Biochemist: The target is a type II toxin-antitoxin system RelE/ParE family toxin from Hymenobacter: MVQVRWTSGAPEELAQVRDYARQLSPKYAEQLIERLIERTDALVNFIRLGRIVPEYGDAAVRELLDGRYRIMYEIVSEERVDIIHIHSTAKPLPDRE

The starting binder is a nanobody, numbered sequentially along its chain: QVQLQESGGGLVQAGGSLRVSCAASGRTSSAYAMAWFRQAPGKEREFLAAMDLVGDTEYGDSVRGRFTISRDYAKNSVDLQLDGLRPEDTAVYYCAAGKNWGSVGRASEVAYWGQGTQVTVSS

In silico complex, binder last:
Amino acid sequence: MVQVRWTSGAPEELAQVRDYARQLSPKYAEQLIERLIERTDALVNFIRLGRIVPEYGDAAVRELLDGRYRIMYEIVSEERVDIIHIHSTAKPLPDRE
Amino acid sequence: QVQLQESGGGLVQAGGSLRVSCAASGRTSSAYAMAWFRQAPGKEREFLAAMDLVGDTEYGDSVRGRFTISRDYAKNSVDLQLDGLRPEDTAVYYCAAGKNWGSVGRASEVAYWGQGTQVTVSS
Repeated sequence: MVQVRWTSGAPEELAQVRDYARQLSPKYAEQLIERLIERTDALVNFIRLGRIVPEYGDAAVRELLDGRYRIMYEIVSEERVDIIHIHSTAKPLPDRE
Repeated sequence: QVQLQESGGGLVQAGGSLRVSCAASGRTSSAYAMAWFRQAPGKEREFLAAMDLVGDTEYGDSVRGRFTISRDYAKNSVDLQLDGLRPEDTAVYYCAAGKNWGSVGRASEVAYWGQGTQVTVSS
């Protein structure tokens, strides 16, 4: 079974997305966060589902797209992926850590 | 589908501290919220604390200020730091998980339980 883990700054970035969305609508914020997290469930079965992140050029670093958001993850092994960034498509990508 | 494994229980003297851990594996959406409960012999399971993936927390009234919930993202675990322990804190401590706060706030609504870890506080 593939393990999907949330690492690096991704939980904090998800919290920032929630906080911004709450300013528009608390209900929308809850639905958005639930939707973004649910998108990662497919990685349990399909670790290469996301496209290679163009900025990094590393086949192990991929992303799922959901509206304006990029859910970036790293394939650590065939049985583990790490969610490493939640990023708005309007913002520059931070340096990889 | 989520699998939960508690660890860190044991025997401790009154006034001491202990940290219990719960490692989760499986679908992230099924463990969005994680919580700790405890059950002393002859009592119902009592809610202690909960934390969601983004770090929001909730505490039961009986433990507020003494117990601290935290998340270790690198280990995919949720920990409960037990400070100021007293003999009445003696119980089996259970990890719980669910996709929302309703799934972990009440024992009857919990979707996933761990097997429990025993904490014993001696006088």

Where do they meet?

Structural biologist: On a mostly helical surface. The binder's CDR1 loop lies against target Trp6, Ile33, Ile37, Glu38 and Asp41. CDR2 shares target Trp6 and Ile37 and extends to Leu14, Ala15, Arg18 and Arg22, while the framework meets target Arg5 and Pro11. All structures and outcomes here are computed, with no experiment behind them.

Biochemist: What happens with Leu53→Met and Asp56→Gly?

Structural biologist: This candidate is predicted to bind worse. In the parent sequence, these CDR2 residues cover target Trp6 and Ile37 and form salt bridges with Arg18 and Arg22, respectively. The candidate has no reliable placement, but losing that charge pairing may contribute.

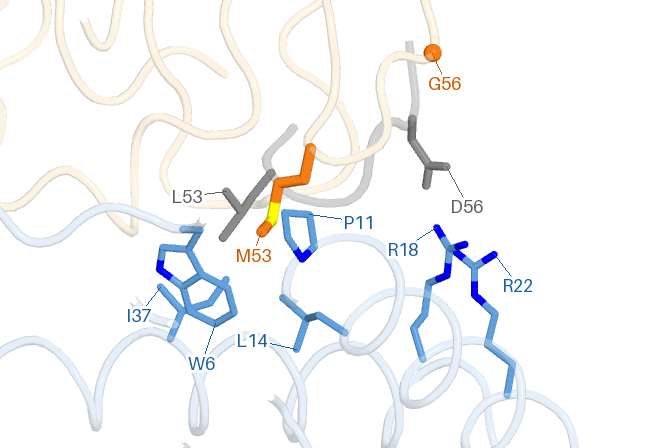
Leu53→Met and Asp56→Gly near target Trp6, Ile37, Arg18 and Arg22, with old side chains gray, new ones orange and target residues blue. Dashes in these pictures mark polar contacts in a single prediction; the text follows the consensus of the predictions, so the two can differ.

Biochemist: And Ser29→Leu with Asp56→Trp?

Structural biologist: The pair is expected to hurt. Leucine cannot make the side-chain hydrogen bond from CDR1's Ser29 to target Asp41, and tryptophan cannot replace the salt bridges. Where the new residues would sit is uncertain.

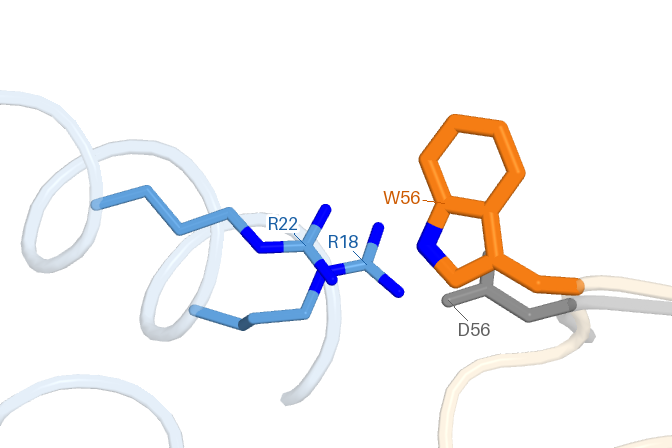
Asp56→Trp overlaid on the parent pose, near target Arg18 and Arg22.

Biochemist: What about Arg27→Asp and Thr28→Trp, in CDR1?

Structural biologist: Predicted binding is about the same, so the parent sequence stays. Position 27 loses its salt bridge to target Asp41, and position 28 moves from target Trp6 and Ile37 to Arg5 and Trp6. As the binder shifts, its Ser29 releases target Asp41 and its Lys99 pairs with it instead, so gains may offset losses.

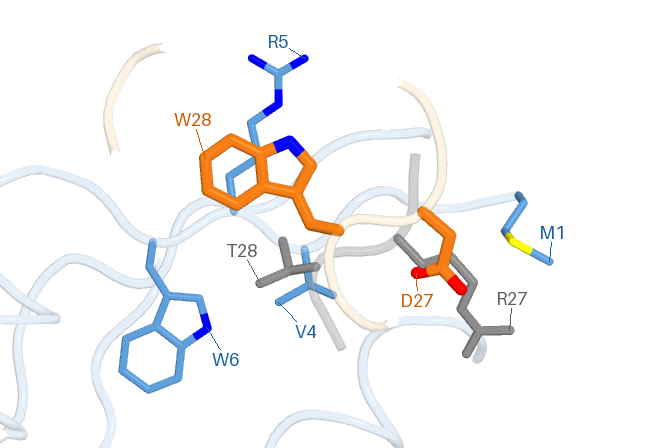
Arg27→Asp and Thr28→Trp near target Arg5 and Trp6, with the old binder overlaid on the new pose.

Biochemist: How do Gly26→Tyr and Leu53→Tyr fare?

Structural biologist: They are computed to be unfavorable. Binder Gly26 only grazes target Met1 and Val4, while Leu53 rests on target Trp6 and Ile37. Two added rings may be hard to accommodate, though no dependable structure shows this.

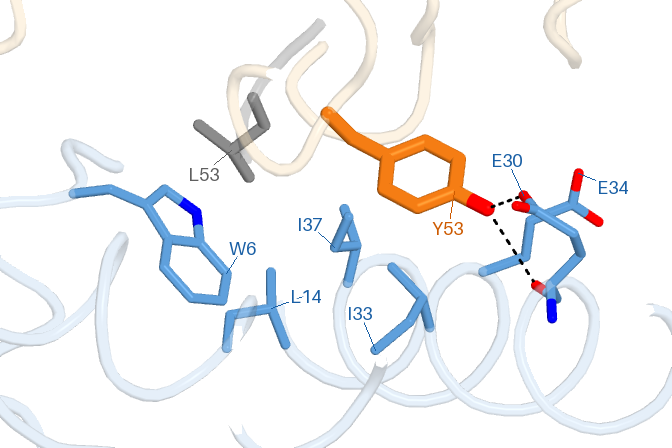
Leu53→Tyr near target Trp6, Leu14 and Ile37.

Biochemist: Arg27→Asn with Val54→Leu?

Structural biologist: This candidate is predicted to bind far better and becomes the parent sequence. Asn27 still touches target Asp41, without the salt bridge. In CDR2, Leu54 meets target Leu14, Ala15 and Arg18, as valine does. Its extra carbon may fill that patch more snugly, but neither change is tested alone.

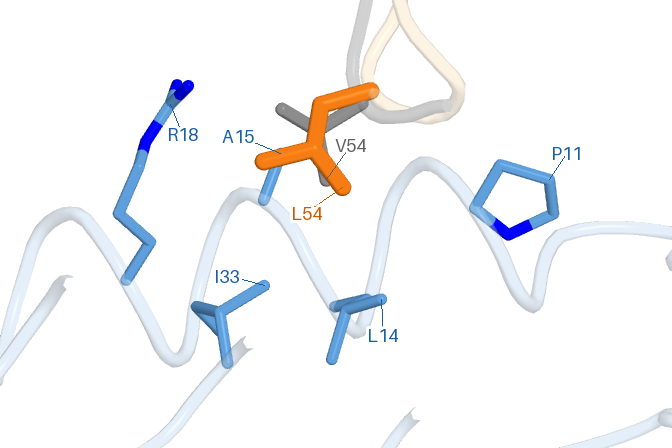
Val54→Leu near target Leu14, Ala15 and Arg18.

Biochemist: What do Asn27→Pro and Leu53→Phe do?

Structural biologist: They are expected to hurt badly. Position 27 leaves target Asp41 for Met1 and Val44, and Phe53 adds target Leu14. The binder shifts, losing Thr28's packing and Ser29's backbone hydrogen bond to target Asp41, which plausibly outweighs the gains.

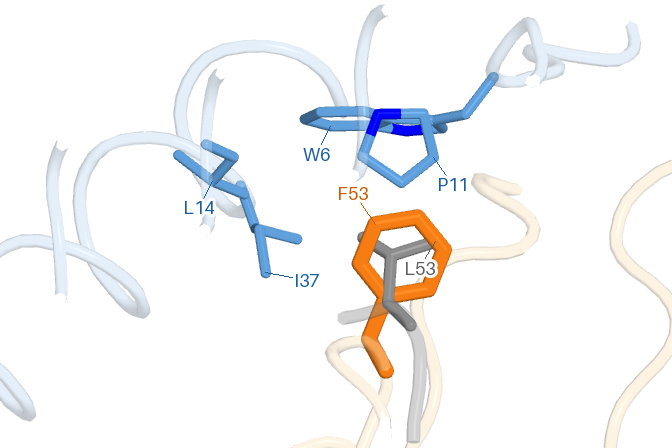
Leu53→Phe near target Trp6, Leu14 and Ile37.

Biochemist: And Tyr32→His with Leu54→Phe?

Structural biologist: Much worse binding is predicted. CDR1's Tyr32 lies on target Ile37, and Leu54 on the patch around target Leu14. A smaller polar ring and a bulkier one may fit those spots poorly, but the new arrangement is unresolved.

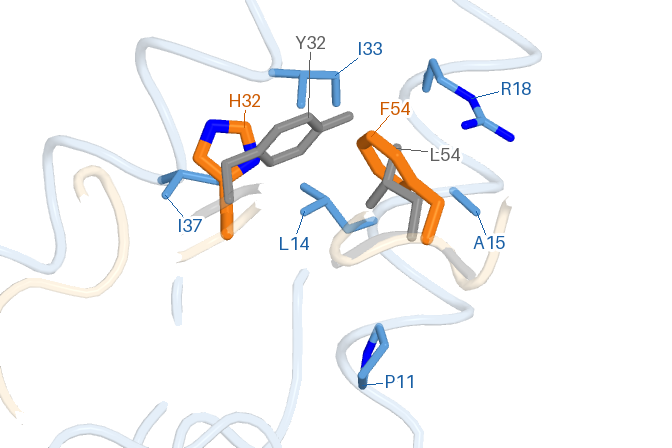
Tyr32→His and Leu54→Phe near target Leu14, Arg18 and Ile37.

Biochemist: How about Asn27→His and Tyr32→Asp?

Structural biologist: The combination is computed to be unfavorable. His27 keeps target Asp41 and adds Val44, and binder Thr28 gains hydrogen bonds. However, Asp32 scarcely reaches target Ile37, and a short, charged side chain is probably a poor cover for it.

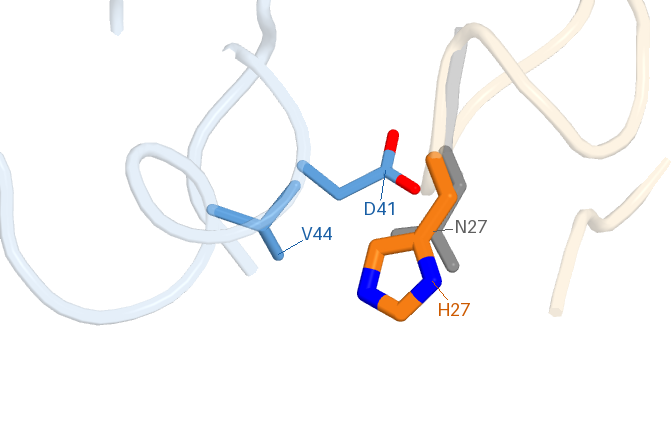
Asn27→His near target Asp41 and Val44.

Biochemist: Asn27→Tyr with Thr57→Ser?

Structural biologist: These are expected to help, and both are carried forward. Tyr27 extends from target Asp41 to Val44, and binder Thr28 gains a backbone hydrogen bond to that aspartate. Position 57 in CDR2 has no stable contact either way, so the ring is the likelier cause, though unproven.

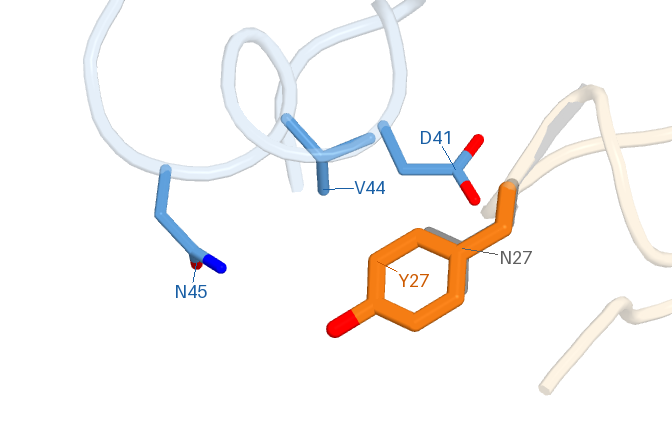
Asn27→Tyr near target Asp41, Val44 and Asn45.

Biochemist: What about Tyr27→Trp and Leu54→Phe?

Structural biologist: The candidate is predicted to bind far worse. Trp27 reaches target Val4, Trp6 and Ile37 and hydrogen-bonds to Thr40 and Asp41, while Phe54 adds target Ile33. Yet binder Thr28 loses its packing and backbone hydrogen bond, so the new contacts may displace better ones.

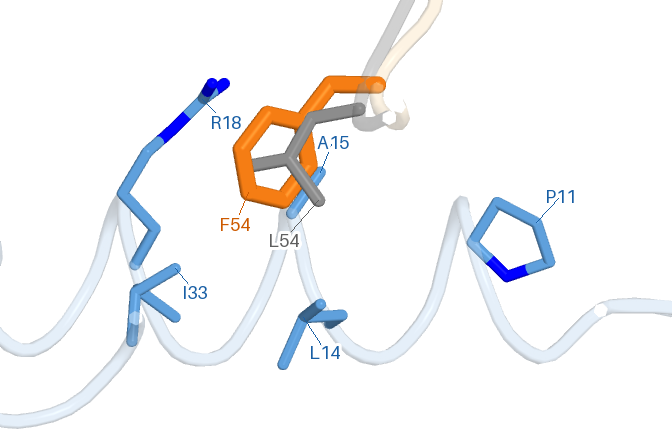
Leu54→Phe near target Leu14, Arg18 and Ile33.

Biochemist: And Tyr27→Arg with Leu54→Phe?

Structural biologist: That is computed to be strongly unfavorable, with no trustworthy pose. It removes the ring from target Asp41 and Val44 and the leucine from the Leu14 patch. Phe54 now fares badly with three different partners, which suggests it fits poorly.

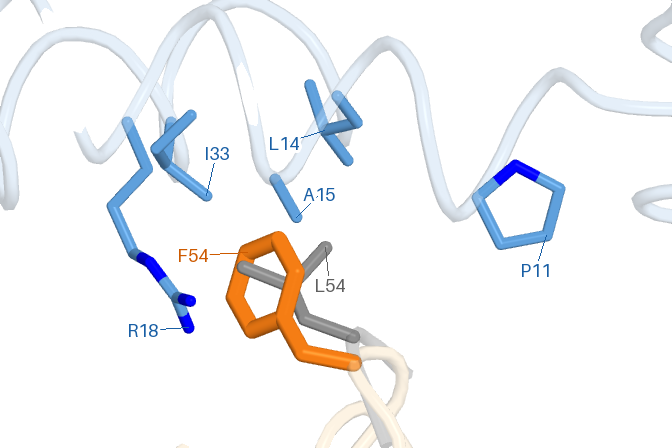
Leu54→Phe near target Pro11, Leu14 and Ala15.

Biochemist: How do Thr28→Arg and Leu53→Phe fare?

Structural biologist: They are expected to hurt greatly. Thr28 sits on target Trp6 and Ile37, whereas Arg28 merely brushes target Asp41. Phe53 adds target Leu14, but the binder shifts and its Ser29 and Tyr32 lose contacts, suggesting that CDR1 is unseated.

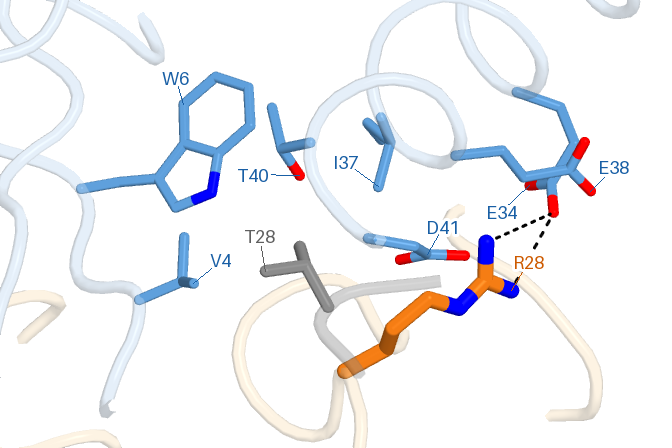
Thr28→Arg near target Trp6, Ile37 and Asp41.

Biochemist: What about Gly102→Arg and Gly105→Leu, in CDR3?

Structural biologist: This candidate is predicted to bind better and becomes the parent sequence. Neither position holds a steady contact with the target before or after, so the contacts do not explain the gain.

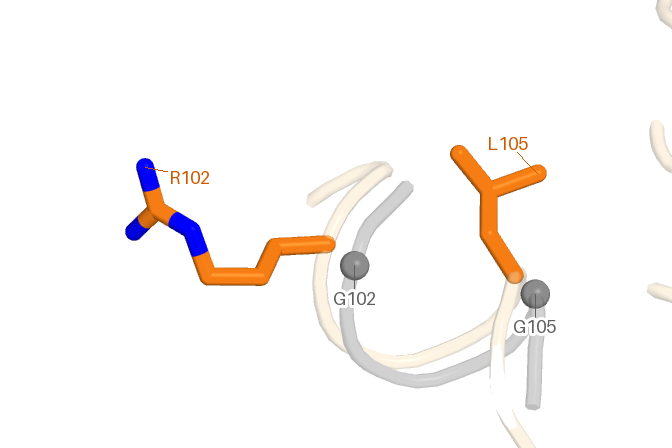
Gly102→Arg and Gly105→Leu, with no target residue close enough to draw.

Biochemist: Thr28→Ile with Leu54→Val?

Structural biologist: Far worse binding is predicted, and the binder's placement is unclear. Thr28 hydrogen-bonds to target Trp6 in the parent sequence, and isoleucine lacks its hydroxyl. Valine offers less surface to target Leu14, Ala15 and Arg18. Either could matter.

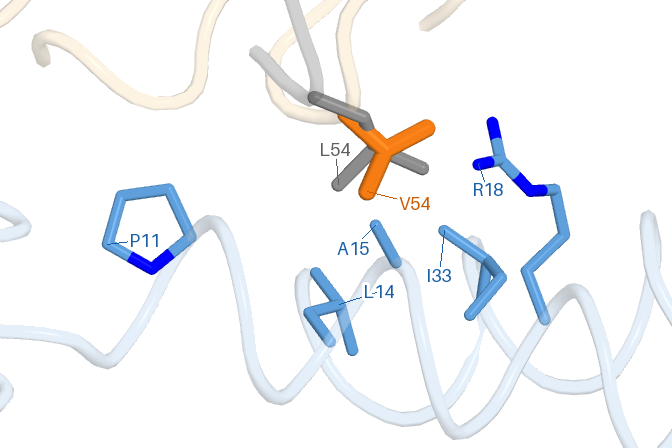
Leu54→Val near target Leu14, Ala15 and Arg18.

Biochemist: And Tyr32→Ser with Leu54→Tyr?

Structural biologist: These are computed to be very unfavorable. Ser32 all but loses target Ile37. Tyr54 keeps leucine's contacts with target Leu14, Ala15 and Arg18, though a flat, polar-tipped ring may suit them less well.

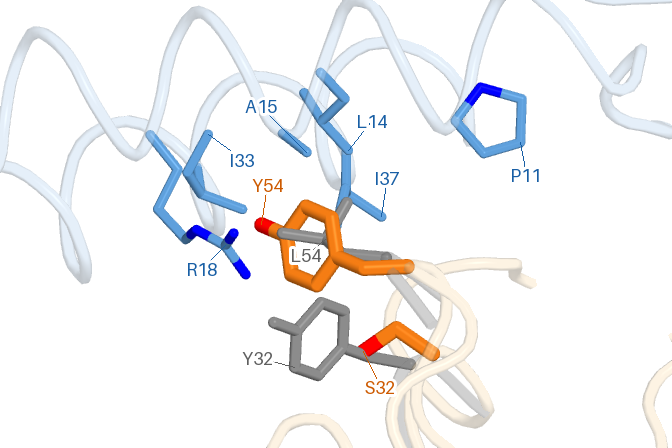
Tyr32→Ser and Leu54→Tyr near target Leu14, Arg18 and Ile37.

Biochemist: What do Tyr27→Met and Ser29→Pro do?

Structural biologist: They are expected to hurt severely, and no convincing pose emerges. Methionine replaces the ring on target Asp41 and Val44. Proline has neither a hydroxyl nor a backbone NH, so Ser29's hydrogen bonds to target Asp41 are probably lost.

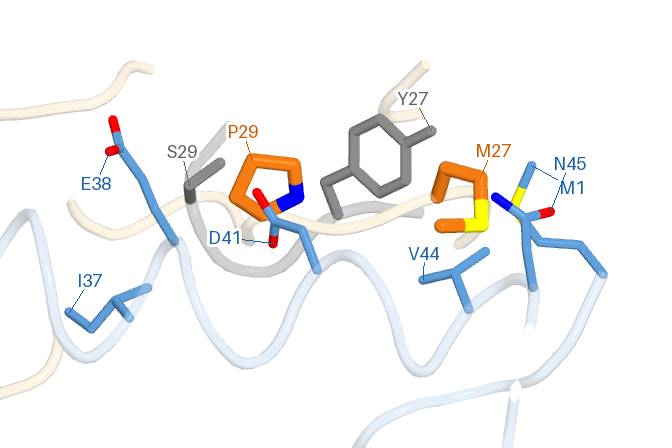
Tyr27→Met and Ser29→Pro overlaid on the parent pose, near target Glu38, Asp41 and Val44.

Biochemist: How about Tyr27→Arg and Ser29→Arg?

Structural biologist: The candidate is predicted to bind much worse. Arg29 gains salt bridges with target Glu34 and Glu38 but loses serine's side-chain hydrogen bond to Asp41, and Arg27 gives up target Val44. Charge pairing apparently cannot repay those losses.

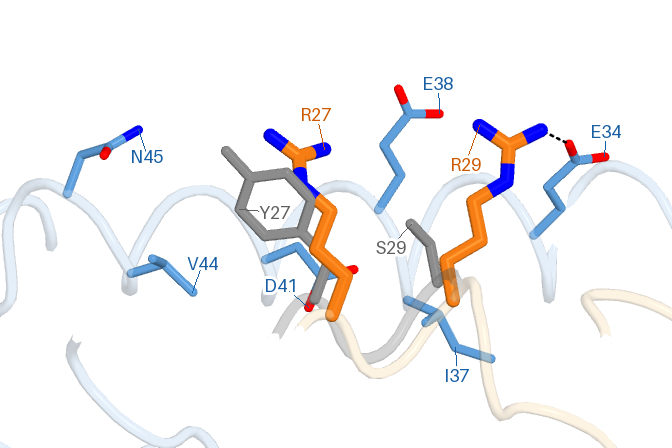
Tyr27→Arg and Ser29→Arg near target Glu34, Glu38 and Asp41.

Biochemist: And Tyr27→Val with Leu53→Phe?

Structural biologist: This pair is computed to be unfavorable. Val27 keeps target Asp41 and Val44, Phe53 adds target Leu14, and binder Leu54 gains target Ile33. The contacts offer no clear reason for the decline.

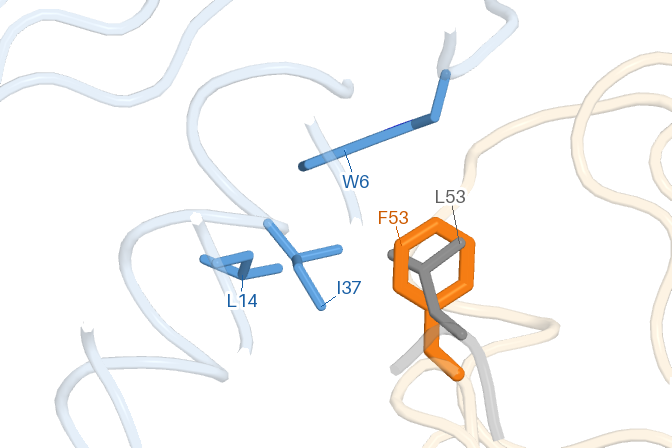
Leu53→Phe near target Trp6, Leu14 and Ile37.

Biochemist: Which design is best overall?

Structural biologist: The one carrying Arg27→Tyr, Val54→Leu, Thr57→Ser, Gly102→Arg and Gly105→Leu. It has a confidently modelled interface and is predicted to bind far better than the start.

Its sequence is: QVQLQESGGGLVQAGGSLRVSCAASGYTSSAYAMAWFRQAPGKEREFLAAMDLLGDSEYGDSVRGRFTISRDYAKNSVDLQLDGLRPEDTAVYYCAAGKNWRSVLRASEVAYWGQGTQVTVSS

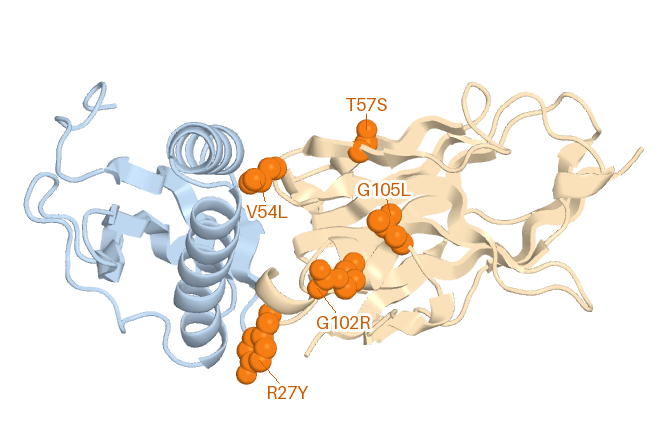
The final complex, with the target pale blue, the binder pale orange and side chains that differ from the start as orange spheres.

Biochemist: So what does this target want from a binder?

Structural biologist: In CDR1, the predictions favor tyrosine at 27 across target Asp41 and Val44, then small hydroxyl-bearing residues: Thr28 on target Trp6 and Ile37, and Ser29 hydrogen-bonded to target Asp41. The binder's aromatic Tyr32 also covers target Ile37.

In CDR2, they favor leucine at 53 against target Trp6 and Ile37, leucine at 54 against target Leu14, Ala15 and Arg18, and aspartate at 56 pairing with that arginine. Framework Tyr73 rests on target Trp6 and Pro11, and binder Ala74 makes a backbone hydrogen bond to target Arg5. CDR3's Arg102 and Leu105 are favored together for unclear reasons.

Because the changes come in pairs, each single-position preference is an inference. With that caution, the predictions argue against aromatic rings at 53 or 54, smaller residues at 32, replacing Ser29 or Asp56, and adding bulk or salt bridges at the cost of CDR1's close fit.